Tuning a minibinder against dihydroneopterin aldolase

The target is dihydroneopterin aldolase from Campylobacterales: MKIHINDLNFKCIIGILDFERIKKQKVVIDLSFEYEFSKDKFINYAEVSKLLKTTMKKEKFLLLEDAILHIENLLNSTYNISNLYIKISKPNILTNCIVSLSNK

The starting binder has 75 residues: GEAELYIPNYRIRYTANDDGTVTARIYDLEDEDEDARPTRVTLPKADFAEYLKLQVEKLGPDVRFDPAAFEELLQ

The predicted pose of the binder on its target:
């Protein structure tokens, strides 16, 4: 079974630039993963979304690489999932493009 | 078709896609960001039917939805 969670968006502190340490910016997270669905092991996608949002707001990551690695470890250790894809984007950091990083 | 479900802190709108999947658009009712877009979750229609059943069982009276709308969505 595969679940896609797309366009999870919110504002948080992330990045190494001086203004990024002070001013929240919009981030967009897209993810997908595989899981074994059962009555006792179903994954609540609203809970996954909330966990990611609260983690990003709490940690105030410096590098996108740090955020990707942290969330990858968090989701894999919290849920019985496989083939986790995660992309984190900063759509507003540059005027002409979207900066993003993914684990695959 | 479309169907809506309300749980504490969220409104979720479901639409059936032509490819046998369902898209859930999750509106965080506590989010005050005016530019926020709903999070989109896509899963197979068969899995969604079981998810809905389990959500209703777990949340009981905290879940509000129109069963007829969901029966129509799942056809």
């Amino acid at each position: 079974m595969k679940i896609h969670i797309n366009d999870l968006n919110f504002k948080c502190i992330i990045g190494i630039l001086d203004f990024e340490r002070i001013k929240k910016q919009k981030v967009v997270i897209d993810l997908s993963f595989e899981y074994e669905f059962s009555k006792d092991k179903f994954i609540n996608y609203a809970e996954v979304s909330k966990l990611l949002k609260t983690t990003m707001k709490k940690e105030k990551f410096l590098l996108l690489e740090d955020a990707i690695l942290h969330i990858e470890n968090l989701l894999n250790s919290t849920y019985n999932i496989s083939n986790l894809y995660i992309k984190i984007s900063k759509p507003n950091i540059l005027t002409n493009c979207i900066v993003s990083l993914s684990n695959k | 078709g479309e169907a809506e479900l309300y749980i504490p802190n969220y409104r979720i709108r479901y639409t059936a896609n032509d490819d046998g999947t369902v898209t859930a658009r999750i509106y965080d009712l506590e989010d005050e960001d005016e530019d926020a877009r709903p999070t989109r979750v896509t899963l197979p229609k068969a899995d969604f039917a079981e998810y809905l059943k389990l959500q209703v069982e777990k949340l009981g009276p905290d879940v509000r939805f129109d069963p007829a709308a969901f029966e129509e969505l799942l056809q």

The site on the target combines an exposed strand around His4 and Asn6, an aromatic patch of Phe37, Phe42 and Tyr45, and a helix bearing Lys50 and Lys53. The binder pairs its fourth strand with the exposed strand and rests its first helix on the aromatics.

All structures and binding effects here come from computation, not measurement. Each variant mutates the parent sequence, meaning the best binder so far.

1. Does mutating aspartate 33 to isoleucine and leucine 43 to tyrosine hurt or help? Result: It hurts predicted binding badly. In the parent, loop residue 33 only grazes target Lys11 and Lys26, and strand residue 43 grazes target Lys2. The variant cannot be placed reliably, and those faint contacts do not explain why.

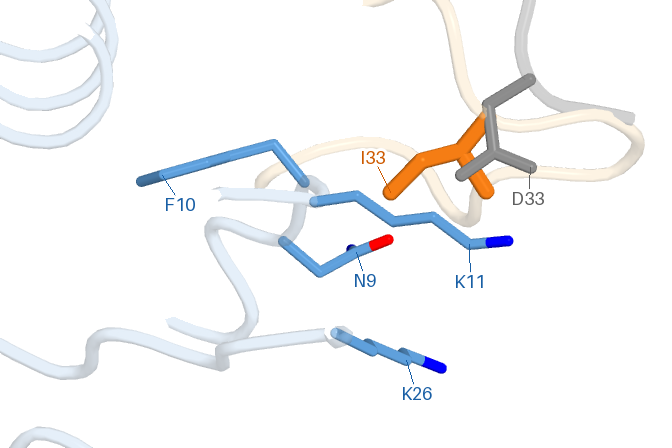
Aspartate 33 to isoleucine near target Lys11 and Lys26, with the old side chain gray, the new one orange and target residues blue. Throughout, dashed lines are the polar contacts of just the one model drawn; the text goes by what most predictions agree on, which may be fewer bonds.

2. How do isoleucine 26 to tyrosine and aspartate 33 to alanine affect complex formation? Result: It is predicted to be strongly disfavoured. Ile26, on the binder's third strand, rests against target Tyr45. No dependable complex emerges after the mutations, perhaps because tyrosine crowds that spot, though losing binder Asp33 may also matter.

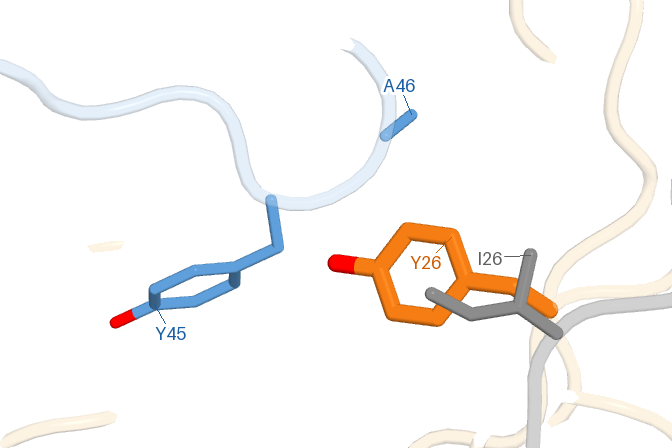
Isoleucine 26 to tyrosine near target Tyr45 and Ala46.

3. Do aspartate 28 to glycine and arginine 37 to lysine make a weaker binder? Result: Yes, it is predicted to be weaker. Binder Asp28 and Arg37 form salt bridges with target Lys53 and Asp7, respectively. The variant's placement is uncertain, but glycine has no charge to offer, and lysine may not reproduce arginine's geometry.

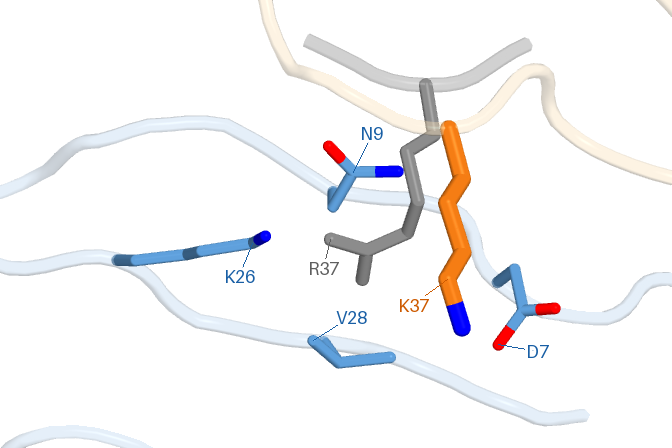
Arginine 37 to lysine near target Asp7, Asn9 and Lys26.

4. Leucine 54 to asparagine and glutamine 55 to methionine would impair recognition. True? Result: Not true; predicted recognition improves, and this becomes the parent sequence. On the binder's helix, Asn54 gives up most of leucine's packing against target Phe37 and Phe42. Position 55 moves from brushing target Phe42 and Asn44 to brushing Tyr45. These light contacts leave the gain unexplained.

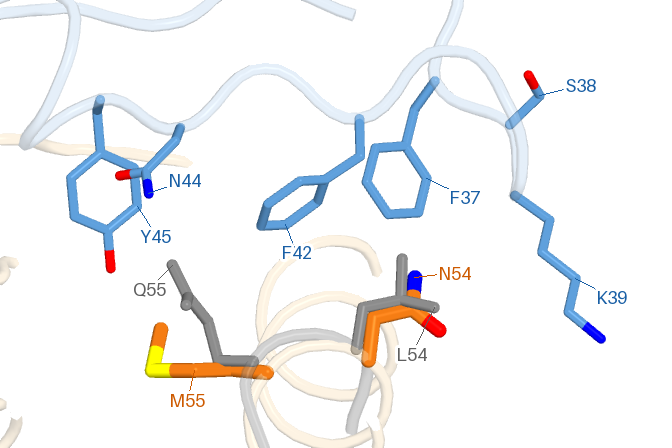
Leucine 54 to asparagine and glutamine 55 to methionine near target Phe37, Phe42 and Tyr45.

5. Do arginine 37 to lysine and tyrosine 51 to phenylalanine hurt or help? Result: They greatly hurt predicted binding. Tyr51, on the binder's helix, nestles among target Phe37, Phe42 and Tyr45 and hydrogen bonds to the backbone of target Ile43. Phenylalanine lacks the necessary hydroxyl, but either mutation could explain why no convincing complex forms.

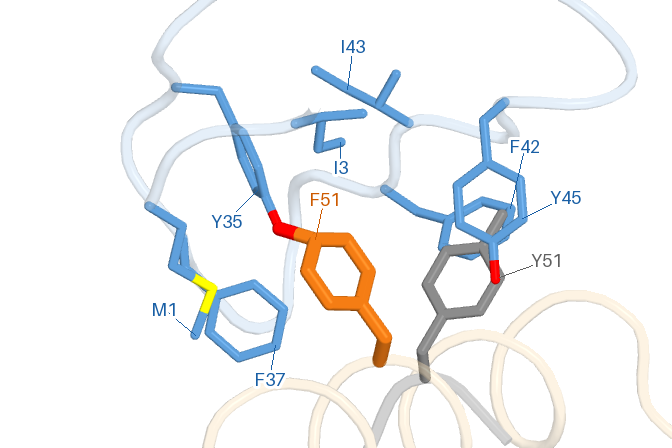
Tyrosine 51 to phenylalanine near target Phe37, Phe42, Ile43 and Tyr45.

6. What do glutamate 50 to tyrosine and lysine 58 to valine do to complex formation? Result: It is predicted to be disfavoured. Binder position 50 still meets target Phe37, and Val58 packs against target Phe42, which the lysine only skimmed. The contacts do not account for the decline.

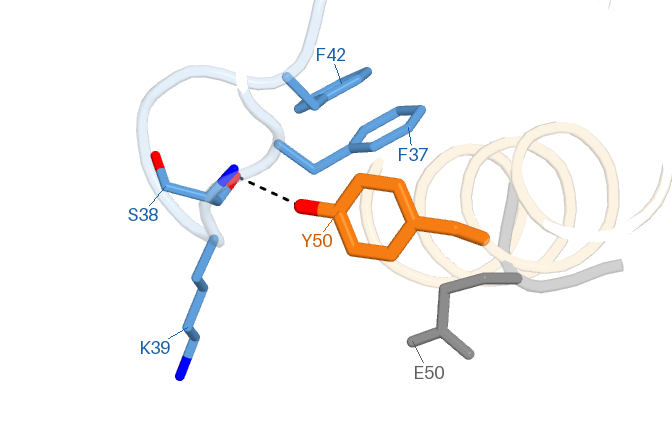
Glutamate 50 to tyrosine near target Phe37 and Phe42.

7. Might arginine 37 to isoleucine and proline 38 to threonine weaken the binder? Result: Yes, predicted binding is far weaker. The binder's loop loses its salt bridge to target Asp7 and backbone hydrogen bond to Asn9, and the whole binder shifts. Its Ile37 now lies against target Ser49, Lys50 and Lys53, while its Thr38 makes only glancing contacts. The original loop may help hold the binder in register.

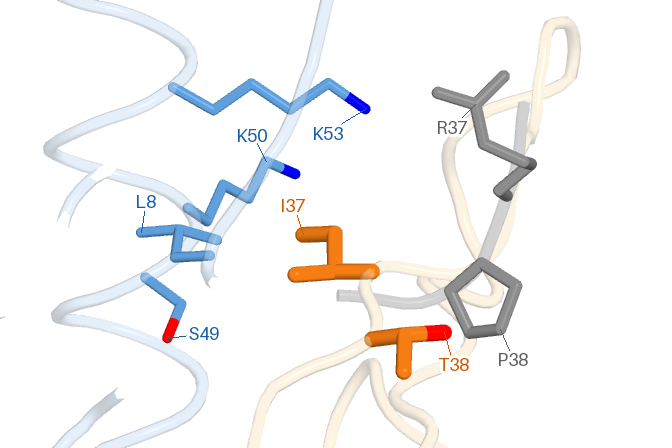
Arginine 37 to isoleucine and proline 38 to threonine near target Leu8, Ser49, Lys50 and Lys53, with the parent overlaid on the new pose.

8. Arginine 37 to glutamine and tyrosine 51 to tryptophan would impair recognition. True? Result: True, predicted recognition is severely impaired. No trustworthy arrangement is found. Neutral glutamine cannot form the salt bridge to target Asp7, and tryptophan has no hydroxyl for target Ile43, so both mutations may contribute.

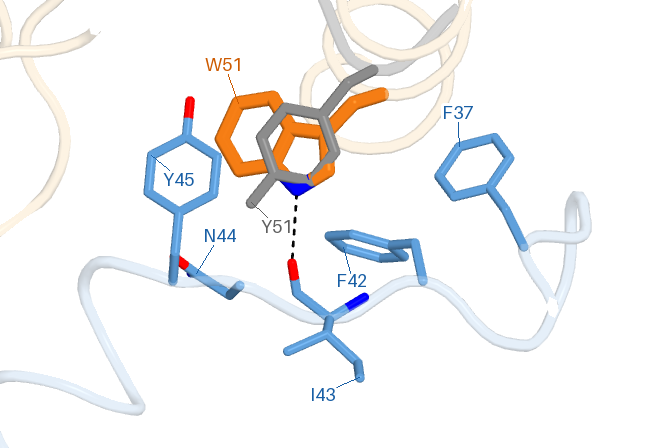
Tyrosine 51 to tryptophan near target Phe37, Phe42, Ile43 and Tyr45.

9. Does mutating arginine 40 to histidine and tyrosine 51 to isoleucine hurt or help? Result: It hurts modelled binding sharply. Binder His40 keeps the backbone pairing with target Asn6 but loses the packing there. Binder Ile51 still touches target Phe37 and Tyr45, yet loses Phe42 and the Ile43 hydrogen bond, plausibly the greater cost.

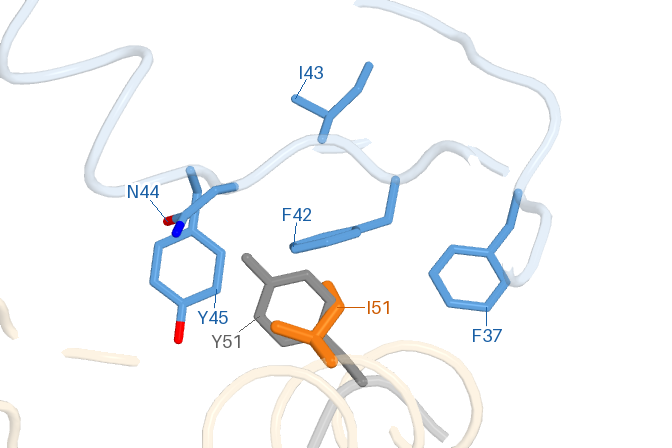
Tyrosine 51 to isoleucine near target Phe37, Phe42, Ile43 and Tyr45.

10. How does complex formation respond to isoleucine 26 to leucine and threonine 42 to isoleucine? Result: It is predicted to be favoured, and both mutations join the parent sequence. Binder Leu26 retains contact with target Tyr45 and Ala46, and binder Ile42 retains backbone pairing with target His4. Elsewhere, binder Leu43 and Met55 now reach target Tyr45, and binder Asp47 reaches target Phe37, suggesting a snugger fit overall.

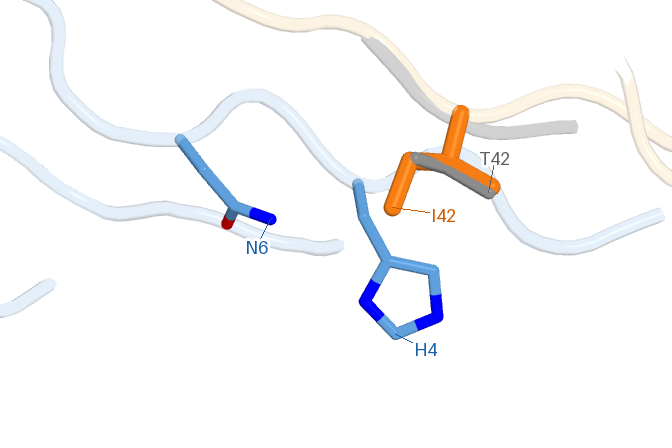
Threonine 42 to isoleucine near target His4 and Asn6.

11. Do aspartate 33 to tyrosine and proline 38 to histidine make a weaker binder? Result: Yes, it is expected to be much weaker. Neither new side chain engages the target firmly. Nearby, binder Arg37 loses its salt bridge to target Asp7, and binder Asp35 its backbone hydrogen bond to target Lys26, so the mutations may distort the loop.

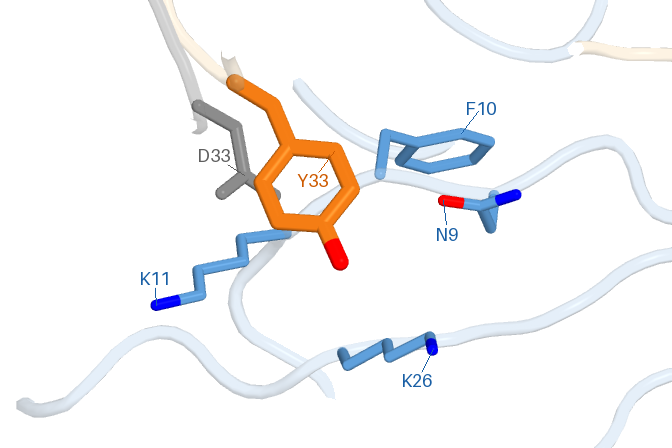
Aspartate 33 to tyrosine near target Lys11 and Lys26.

12. Tyrosine 10 to phenylalanine and lysine 58 to serine would impair recognition. True? Result: Not true; predicted recognition improves greatly, giving a new parent sequence. Phe10, on the binder's second strand, touches target Lys50 as well as Ala46, and binder Asp28 gains a salt bridge to that lysine. Removing the hydroxyl may let the lysine settle closer, though binder Ser58, still against target Phe42, could share the credit.

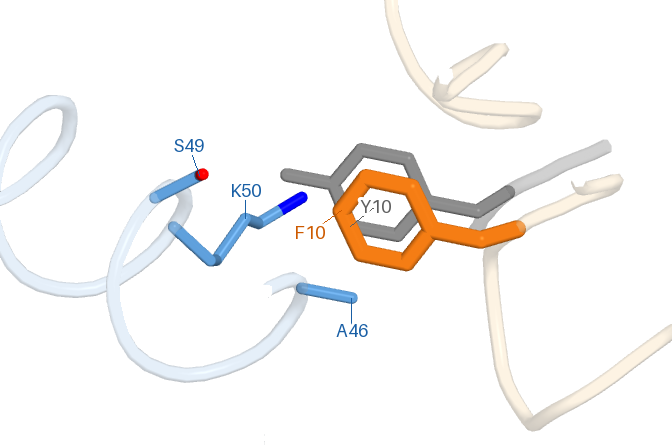
Tyrosine 10 to phenylalanine near target Ala46, Ser49 and Lys50.

13. Do asparagine 54 to tyrosine and serine 58 to phenylalanine hurt or help? Result: They hurt predicted binding. In this parent, binder Asn54 hydrogen bonds to the backbone of target Lys41. Tyrosine trades that bond for packing on target Phe37, Ser38, Lys39 and Phe42, apparently a poor exchange. Binder position 58 touches target Phe42 either way.

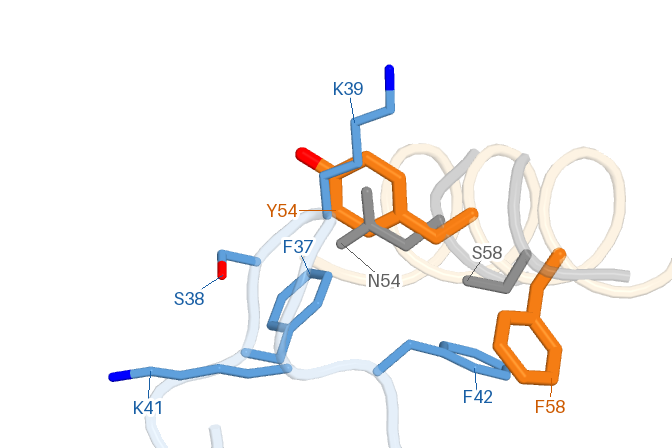
Asparagine 54 to tyrosine and serine 58 to phenylalanine near target Phe37, Lys41 and Phe42.

14. What happens to complex formation with asparagine 54 to tyrosine and methionine 55 to leucine? Result: It is predicted to be disfavoured. Binder Leu55 preserves methionine's contact with target Phe42, while the bond to target Lys41 disappears again. That repetition points toward the tyrosine, without isolating it.

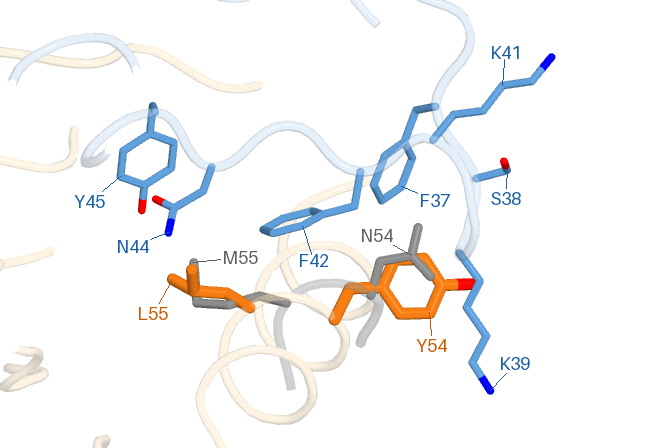
Asparagine 54 to tyrosine and methionine 55 to leucine near target Phe37, Lys41, Phe42 and Tyr45.

15. Would phenylalanine 10 to tyrosine and isoleucine 42 to valine weaken the binder? Result: Yes, computed binding is far weaker. Target Lys50 loses both its contact with the binder's ring and its salt bridge to binder Asp28, mirroring variant 12 and suggesting that the hydroxyl interferes. Binder Val42 keeps the backbone bond to target His4 but loses the packing, which may add to the cost.

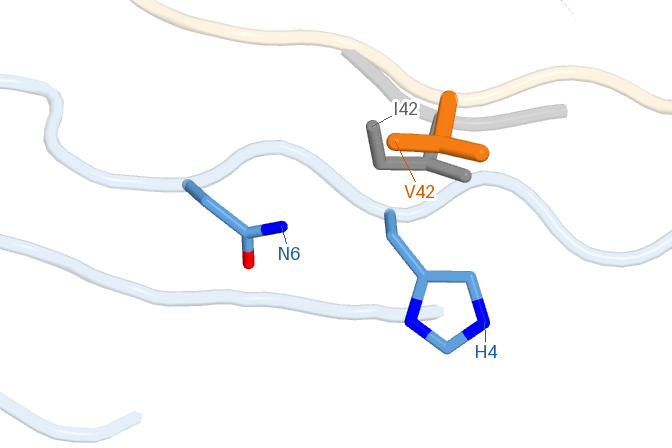
Isoleucine 42 to valine near target His4 and Asn6.

16. Tyrosine 51 to tryptophan and asparagine 54 to tyrosine would impair recognition. True? Result: True, predicted recognition is impaired. Binder Trp51 keeps most of the packing but loses target Tyr35. The hydrogen bonds to the target backbone at Ile43 and Lys41 both vanish, and larger rings seem unable to compensate.

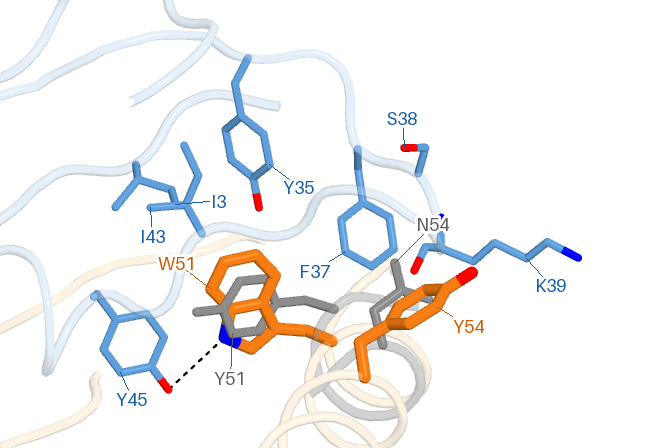
Tyrosine 51 to tryptophan and asparagine 54 to tyrosine near target Tyr35, Phe37, Ile43 and Tyr45.

17. Do leucine 26 to phenylalanine and tyrosine 51 to lysine hurt or help? Result: They hurt predicted binding severely. The variant finds no reliable seat. Lysine would bring a charge into the target's aromatic patch, and phenylalanine may crowd target Tyr45 and Ala46.

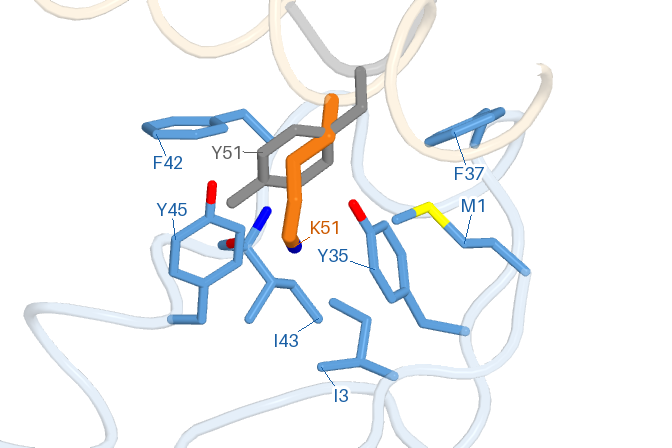
Tyrosine 51 to lysine near target Tyr35, Phe37, Phe42 and Tyr45, with the variant overlaid on the parent's pose.

18. How do aspartate 31 to proline and glutamate 57 to isoleucine affect complex formation? Result: It is predicted to be strongly disfavoured. Binder Asp31, in a loop, and Glu57, on the helix, pair with target Lys53 and Lys41, respectively, whereas neither replacement holds a lasting contact. Salt bridges to target Lys50 also disappear, so lost charge pairing is the likely cause, despite a new bridge to target Lys57.

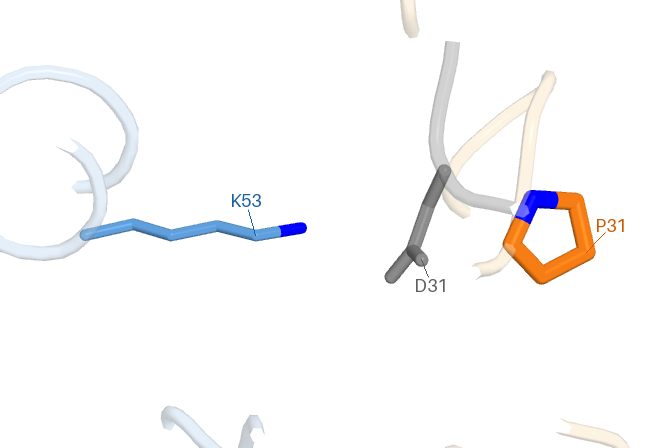
Aspartate 31 to proline near target Lys53.

The best design is variant 12, which includes the mutations of variants 4 and 10 and is predicted to bind far better than the start, with a confidently modelled interface: GEAELYIPNFRIRYTANDDGTVTARLYDLEDEDEDARPTRVILPKADFAEYLKNMVESLGPDVRFDPAAFEELLQ

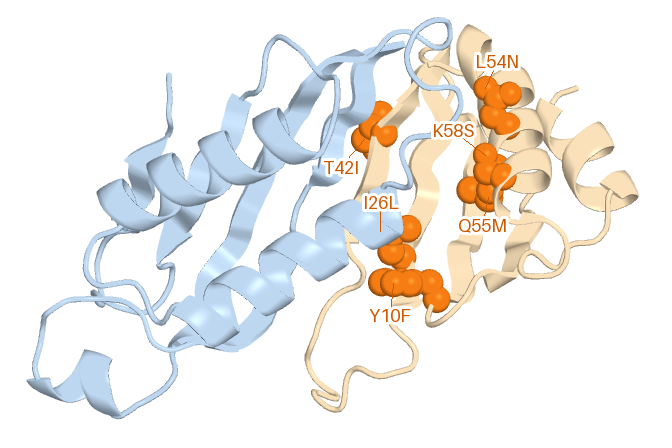
The final complex, with the target pale blue, the binder pale orange and side chains that differ from the start as orange spheres.

So what does this target want? Since the mutations come in pairs, preferences at single positions are inferences. The predictions favour a binder strand whose positions 40 and 42 pair with the backbone of target Asn6 and His4, with isoleucine at 42. At the aromatic patch, they favour binder Leu26 against target Tyr45, binder Met55 and Ser58 against target Phe42, and binder Tyr51 and Asn54, which combine packing with hydrogen bonds to the target backbone.

Around that core, they favour matched charges: binder Arg37 for target Asp7, and acids at binder positions 28, 30, 31 and 57 for the target's lysines, with the nonpolar ring of binder Phe10 beside target Lys50. On the binder, they argue against replacing Tyr51 or Arg37, placing aromatic rings at 26 or 54, removing the paired acids, or disturbing the loop at Asp33 and Pro38.